# Shaping a minibinder against a HigA antidote protein

The target is a HigA family addiction module antidote protein from a Gammaproteobacteria bacterium. Proteins of this family are the antitoxins of bacterial toxin–antitoxin pairs. The site combines several helices with neighbouring loops, and offers hydrophobic side chains alongside polar and charged ones.

Target sequence: MKNKLNPVHPGEILKEELRERGLSATALAQSLDLPVHLITSILSKQTQITLETAILLSQFFHTSPHFWLNLQESWRIRQAENRLNLSRSIDFDL

The starting design is an 85-residue minibinder that meets this site with its second and third helices.

Starting sequence: SFEALFEAVEEIAEELDPEEAEEAIQELHELMNEMFLDEFQEALEELAEGGGASEEGEREYWKKLRRFLYEFDRAFQEAIRELRQ

Folding the sequences together gives this model.
């Protein structure tokens, strides 16, 4: 599926962050005091990032929480539009 | 451009009291969310045209996208910092 707005799950960006820093999912989870399975399910795009997790990630990676929340929201909107059979970037005036 | 945004925010911030600054931050937040959706879509299209079919191309795509997101986030944080001064 290809359209003008093809959202990226925040887990894909988190994966690149870990790769750039040479960090494992386990090391990140330990640093954030979060369960490892939470981190790995985010990385595999199985779980959404919560507000609490976005704040912890923002503190660790020195971003705003909006960095993670904007990615999550863009992905959520696109998933909802797909369920409703809509093409936002094509059918709506921007 | 982010430079134009910084200059505009800096000029406005000098004239606002704290309550006006918080209102401006809310408006900036909504504007930045809208800009994120548009700029992000354009970035995805440009990076996809540059290649993304090979492993090397896909990795380069993610590195460039990561850099764009960090630059966008930094601009957003700087604008808010100016409004709260």
């Amino acid at each position: 599926m290809k359209n003008k707005l093809n959202p990226v799950h925040p887990g894909e960006i988190l994966k690149e962050e870990l790769r750039e820093r040479g960090l494992s999912a386990t090391a990140l989870a330990q640093s954030l005091d979060l369960p490892v399975h939470l981190i790995t399910s985010i990385l595999s795009k199985q779980t959404q990032i919560t507000l609490e997790t976005a704040i912890l990630l923002s503190q660790f990676f020195h971003t705003s929480p909006h960095f993670w929340l904007n990615l999550q929201e863009s992905w959520r909107i696109r998933q909802a539009e797909n369920r409703l059979n809509l093409s936002r970037s094509i059918d709506f005036d921007l | 451009s982010f430079e134009a945004l910084f200059e505009a925010v800096e000029e406005i911030a000098e004239e606002l009291d704290p309550e006006e600054a918080e209102e401006a931050i809310q408006e900036l937040h909504e504007l930045m969310n809208e800009m994120f959706l548009d700029e992000f879509q354009e970035a995805l299209e440009e990076l996809a045209e540059g290649g993304g079919a090979s492993e090397e191309g896909e990795r380069e795509y993610w590195k460039k996208l990561r850099r764009f997101l960090y630059e966008f986030d930094r601009a957003f944080q700087e604008a808010i910092r100016e409004l709260r001064q």

Every structure and outcome here reflects a computed prediction of the interface, with nothing measured at the bench. Each variant is compared with the parent, the best design up to that point, and mutations always refer to the binder.

## 1. p.Leu65Phe

The mutation p.Leu65Phe is predicted to be strongly deleterious. In the parent, Leu65 on helix 3 nestles against target Val8 and Ile13, whereas the variant cannot be placed reliably on the target. Phenylalanine is also hydrophobic, so its larger, rigid ring is probably the wrong shape for this space.

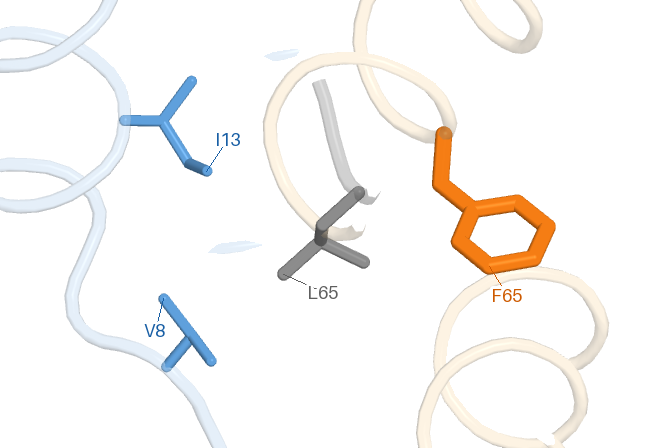
Binder p.Leu65Phe beside target Val8 and Ile13, with the old side chain in gray, the new one in orange and target residues in blue. In every panel, a dashed line is a polar contact in that particular model; the text follows the consensus of the predictions, so the two can differ.

## 2. p.Trp62Asn

With p.Trp62Asn, binding is predicted to diminish. Trp62, also on helix 3, spreads its ring over target Val8, Glu12 and Ile13. A small polar amide can hardly cover the same surface, which may be why the modelled complex becomes uncertain.

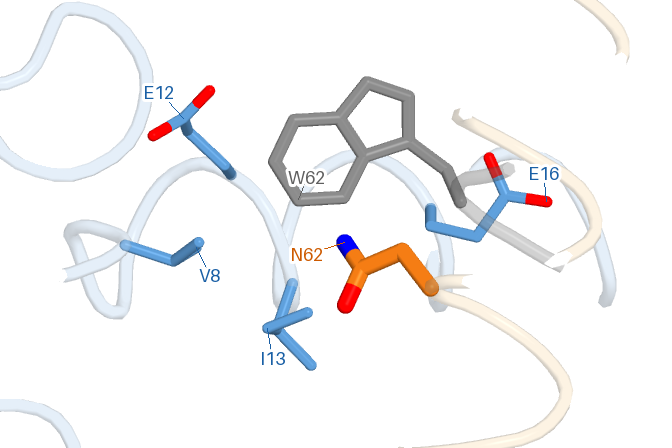
Binder p.Trp62Asn near target Val8, Glu12, Ile13 and Glu16.

## 3. p.Tyr70Asn

Introducing p.Tyr70Asn is predicted to diminish binding sharply. Tyr70 on helix 3 does double duty, hydrogen bonding to target Glu17 while lying against that residue, Thr63 and Phe67. The variant has no dependable placement. Asparagine can form hydrogen bonds too, but likely lacks the reach and the aromatic surface.

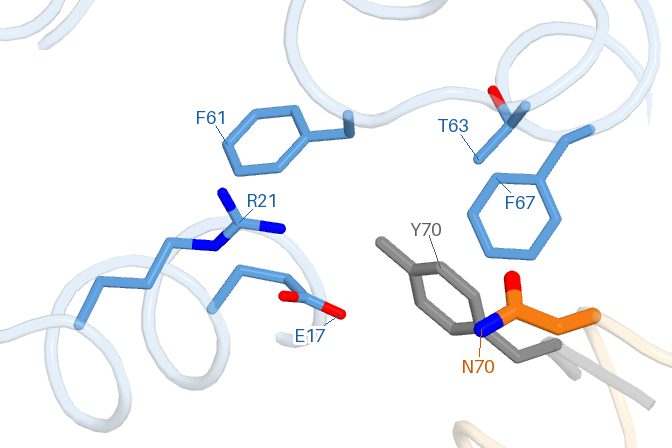
Binder p.Tyr70Asn with target Glu17, Thr63 and Phe67.

## 4. p.Leu37Thr

The helix 2 mutation p.Leu37Thr is predicted to be deleterious. Leu37 rests against target Ser74, and with threonine the binding arrangement is unresolved. A shorter side chain may fall short of the target, and branching at the beta carbon also suits helices less well.

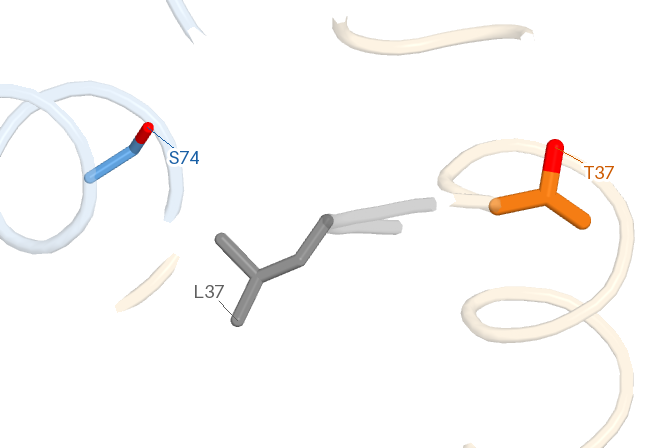
Binder p.Leu37Thr opposite target Ser74.

## 5. p.Phe40Gly

For p.Phe40Gly, the predicted effect is deleterious. Phe40 reaches from helix 2 to target Val8 and Leu71. Glycine removes the side chain altogether and makes the backbone more flexible, and either change could explain why no convincing complex emerges.

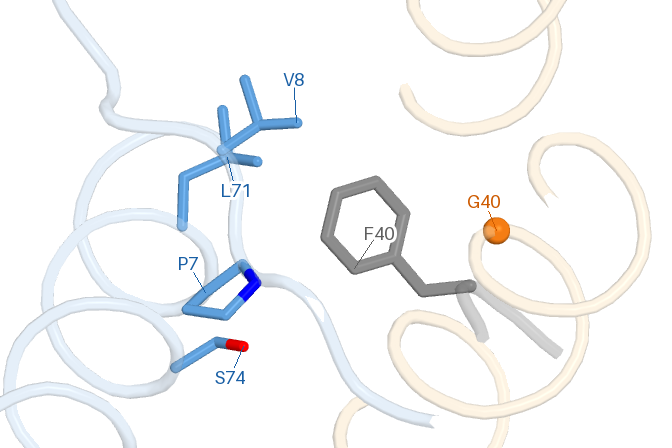
Binder p.Phe40Gly near target Pro7, Val8 and Leu71.

## 6. p.Gln41His and p.Leu69Ile

Together, p.Gln41His and p.Leu69Ile are predicted to diminish binding. Gln41 on helix 2 touches target Lys4 and hydrogen bonds to the backbone of Asn6, while Leu69 on helix 3 sits among target Ile13, Phe67 and Leu71. The variant's position is uncertain. Histidine could upset the hydrogen bond or isoleucine the hydrophobic fit, but their effects cannot be separated.

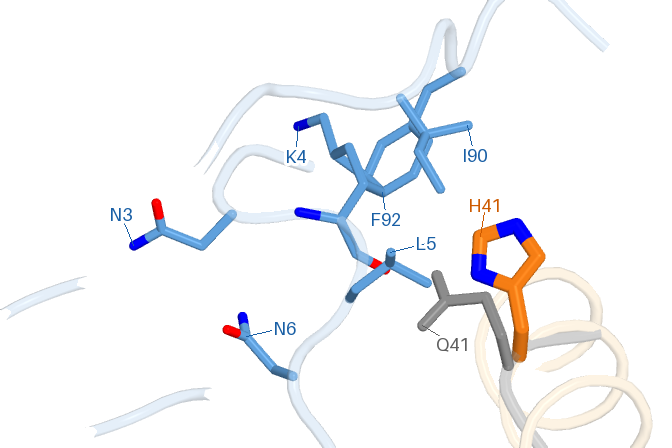
Binder p.Gln41His beside target Lys4, Leu5 and Asn6.

## 7. p.Leu44Phe and p.Arg59Lys

The pair p.Leu44Phe and p.Arg59Lys is predicted to be strongly deleterious. Leu44 on helix 2 only grazes target Val8. Arg59 on helix 3 forms a salt bridge with target Glu16 and lies against Arg19, despite their like charges. No reliable complex is obtained. Lysine keeps the charge but loses arginine's flat guanidinium group, and phenylalanine adds bulk, so either might be responsible.

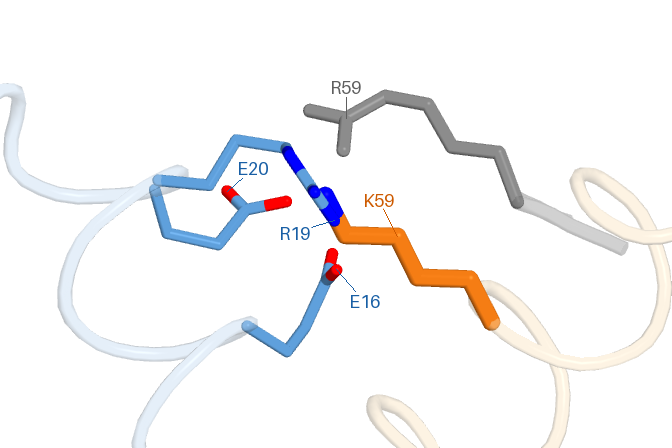
Binder p.Arg59Lys with target Glu16, Arg19 and Glu20.

## 8. p.Glu30Lys

The charge reversal p.Glu30Lys is predicted to boost binding greatly. Glu30 on helix 2 has no lasting contact with the target, whereas Lys30 leans on target Asn70 and forms a salt bridge with Glu73. Binder Glu34 and Asp38 also gain salt bridges to target Arg78. Swapping a potential repulsion for an attraction plausibly settles this stretch of helix against the site. This variant becomes the parent.

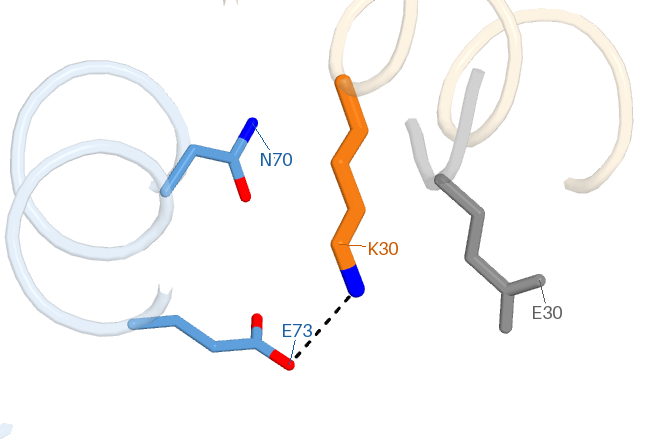
Binder p.Glu30Lys facing target Asn70 and Glu73.

## 9. p.Arg66Tyr

With p.Arg66Tyr, binding is predicted to diminish markedly. Arg66 on helix 3 runs along target Glu16, Glu17 and Glu20, making a salt bridge with Glu17. Tyrosine is large but uncharged, and the variant finds no trustworthy placement, suggesting that size alone does not satisfy this acidic cluster.

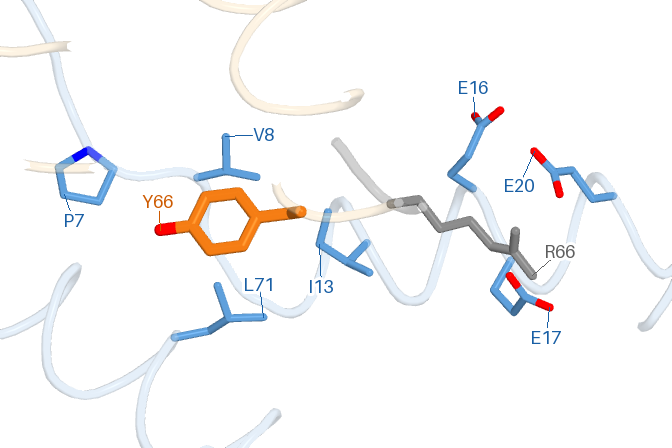
Binder p.Arg66Tyr near target Glu16, Glu17 and Glu20.

## 10. p.Gln41Glu and p.Asp73Gln

Combining p.Gln41Glu with p.Asp73Gln is predicted to be deleterious. In the current parent, Gln41 touches target Pro7 and hydrogen bonds to Arg78 and the Leu5 backbone. Asp73 on helix 3 meets target Thr63 and Phe67 and hydrogen bonds to Ser64, including its backbone. The variant adopts a different orientation, in which neither new residue keeps a consistent contact. Both polar anchors are lost, so neither mutation can be singled out.

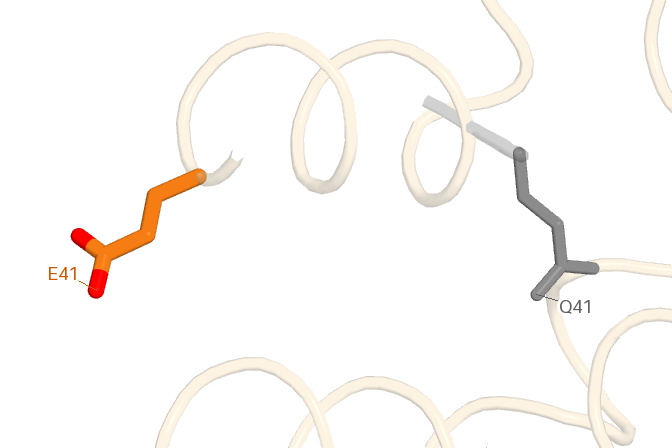
Binder p.Gln41Glu, with no target residue close enough to be drawn.

## 11. p.Tyr70Asp

The mutation p.Tyr70Asp is predicted to be highly deleterious. It removes the ring that meets target Thr63 and Phe67 and the hydroxyl that bonds to Glu17, leaving the complex poorly defined. Aspartate may also repel Glu17, but neutral asparagine fares badly too, which points to the loss of tyrosine as the shared cause.

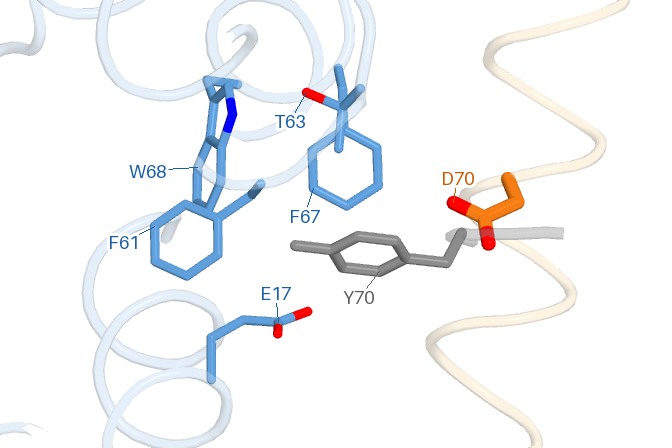
Binder p.Tyr70Asp with target Glu17, Thr63 and Phe67.

## 12. p.Arg59Tyr

For p.Arg59Tyr, the prediction is greatly diminished binding. Arg59 lies against target Arg19 in this parent, whereas Tyr59 touches Pro7 and hydrogen bonds to Glu12. The binder shifts, and its Lys30, Glu34 and Phe40 lose their contacts with target Asn70, Arg78 and Val8, respectively. The local gains apparently come at the expense of helix 2.

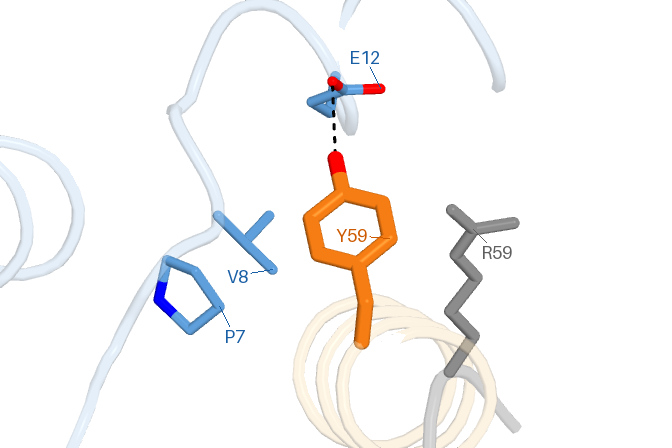
Binder p.Arg59Tyr beside target Pro7, Val8 and Glu12.

## 13. p.Gln41Leu

On its own, p.Gln41Leu is predicted to be strongly deleterious. Leucine cannot reproduce the hydrogen bonds from Gln41 to target Arg78 and the Leu5 backbone, and the variant cannot be positioned with confidence. Both earlier variants altering Gln41 also lose ground, consistent with a preference for its amide, though each carries a second mutation.

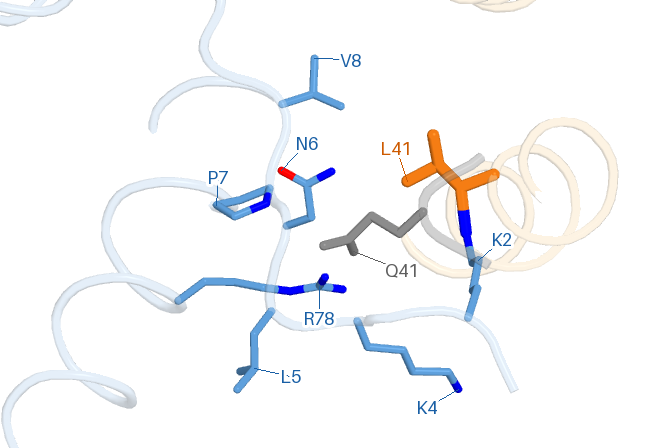
Binder p.Gln41Leu near target Leu5, Pro7 and Arg78.

## 14. p.Gln26Glu

Here p.Gln26Glu is predicted to diminish binding substantially. Gln26 on helix 2 rests against target His66, and with glutamate the modelled arrangement becomes unreliable. The side chain gains a negative charge while keeping nearly the same shape. The contacts do not explain so large an effect.

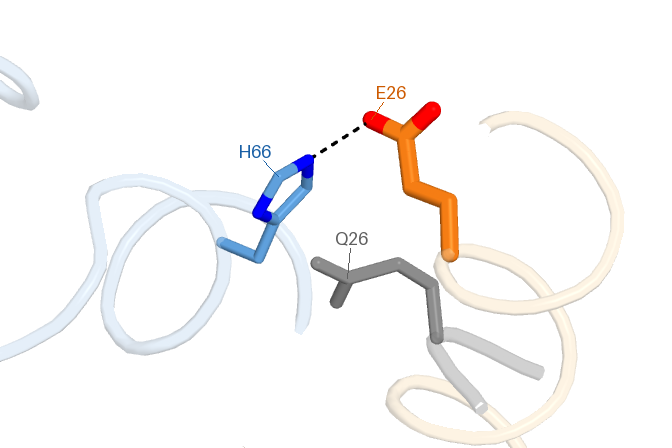
Binder p.Gln26Glu next to target His66.

## 15. p.Asn33Met

The mutation p.Asn33Met is predicted to be beneficial. Asn33 on helix 2 just brushes target Asn70, but Met33 reaches Phe67, Asn70 and Leu71. Its long, flexible, nonpolar chain seems to fill hydrophobic space that asparagine leaves open. Binder His29 gains contact with target His66 and a hydrogen bond to Asn70, while binder Glu34 loses its hydrogen bond to Ser74 and salt bridge to Arg78. Met33 joins Lys30 in the new parent.

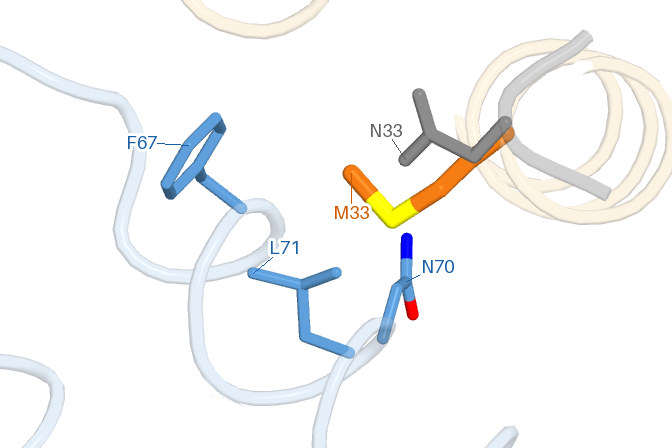
Binder p.Asn33Met with target Phe67, Asn70 and Leu71.

## 16. p.Arg66Asn

Introducing p.Arg66Asn is predicted to be severely deleterious. Asparagine has neither the length to follow target Glu16, Glu17 and Glu20 nor the charge to pair with Glu17, and no clear complex results. Since both large and small neutral replacements fare poorly, arginine's positive charge probably matters.

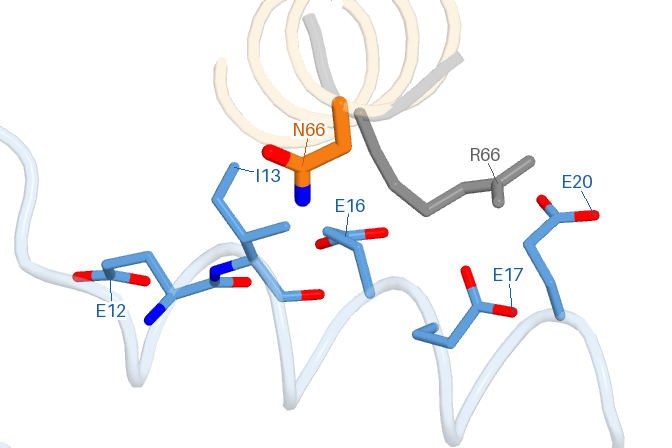
Binder p.Arg66Asn opposite target Glu16, Glu17 and Glu20.

## 17. p.Glu45Ala

The effect of p.Glu45Ala is predicted to be neutral. Glu45 on helix 2 touches target Leu5, while alanine makes no persistent contact. Meanwhile, binder Glu34 regains its bonds to target Ser74 and Arg78. The Leu5 contact may be worth little, or the changes may cancel out. The parent keeps Glu45.

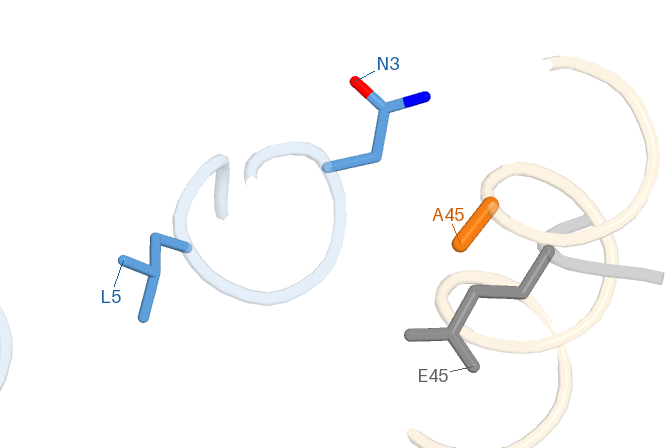
Binder p.Glu45Ala near target Asn3 and Leu5.

## 18. p.Gln26Glu and p.Glu34Phe

Made together, p.Gln26Glu and p.Glu34Phe are predicted to boost binding. Glu26 rests against target His66, much as glutamine does. Further along helix 2, Glu34 only skims target Ser74, whereas Phe34 lies across Asn70, Glu73, Ser74 and Ile77. That broader coverage is a plausible explanation, especially as p.Gln26Glu alone is unfavorable in variant 14. However, that earlier parent lacks Met33, and Phe34 is never tested alone, so the gain belongs to the pair. Both mutations are kept.

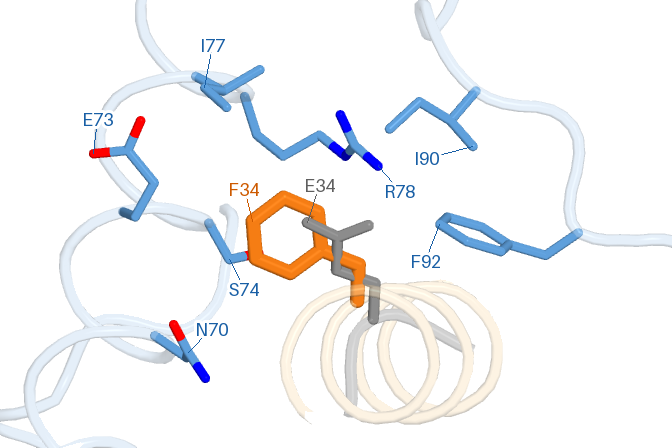
Binder p.Glu34Phe with target Asn70, Glu73, Ser74 and Ile77.

## The resulting design

Variant 18 is the best design overall, carrying p.Gln26Glu, p.Glu30Lys, p.Asn33Met and p.Glu34Phe, all on helix 2. Its interface is modelled with confidence, and it is predicted to bind far better than the starting design.

Final sequence: SFEALFEAVEEIAEELDPEEAEEAIEELHKLMMFMFLDEFQEALEELAEGGGASEEGEREYWKKLRRFLYEFDRAFQEAIRELRQ

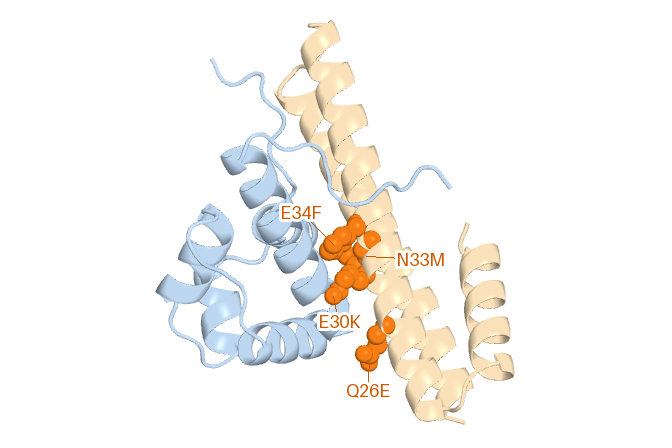
The final complex, with the target in pale blue, the binder in pale orange and side chains that differ from the start as orange spheres.

## What this target wants from a binder

The predictions favor well-fitted hydrophobic side chains over target Val8, Ile13, Phe67 and Leu71. Binder Met33, Leu37, Phe40, Trp62, Leu65 and Leu69 supply them, although Leu69 is never tested alone. Shrinking positions 37, 40 or 62 is disfavored, as is phenylalanine at 65. An aromatic ring at 34, reaching target Ile77, is favored in combination with Glu26, a residue that is disfavored by itself in an earlier parent.

Around this patch, the predictions favor positive charge facing the target's glutamates, with binder Lys30 opposite Glu73 and Arg66 opposite Glu17. They also favor keeping Tyr70, with both its ring and its hydroxyl, along with Gln41 for hydrogen bonding and Arg59 near target Glu16 and Arg19. Binder Asp73 anchors to target Ser64 in the models, though its own contribution is not isolated, and position 45 tolerates alanine.

The changes predicted to be worth avoiding include acid at binder position 30, neutral residues at 66, short polar ones at 70, leucine at 41 and tyrosine at 59. The predicted gains come from preserving helix 3 and giving loosely engaged positions on helix 2 a complementary charge or more nonpolar reach.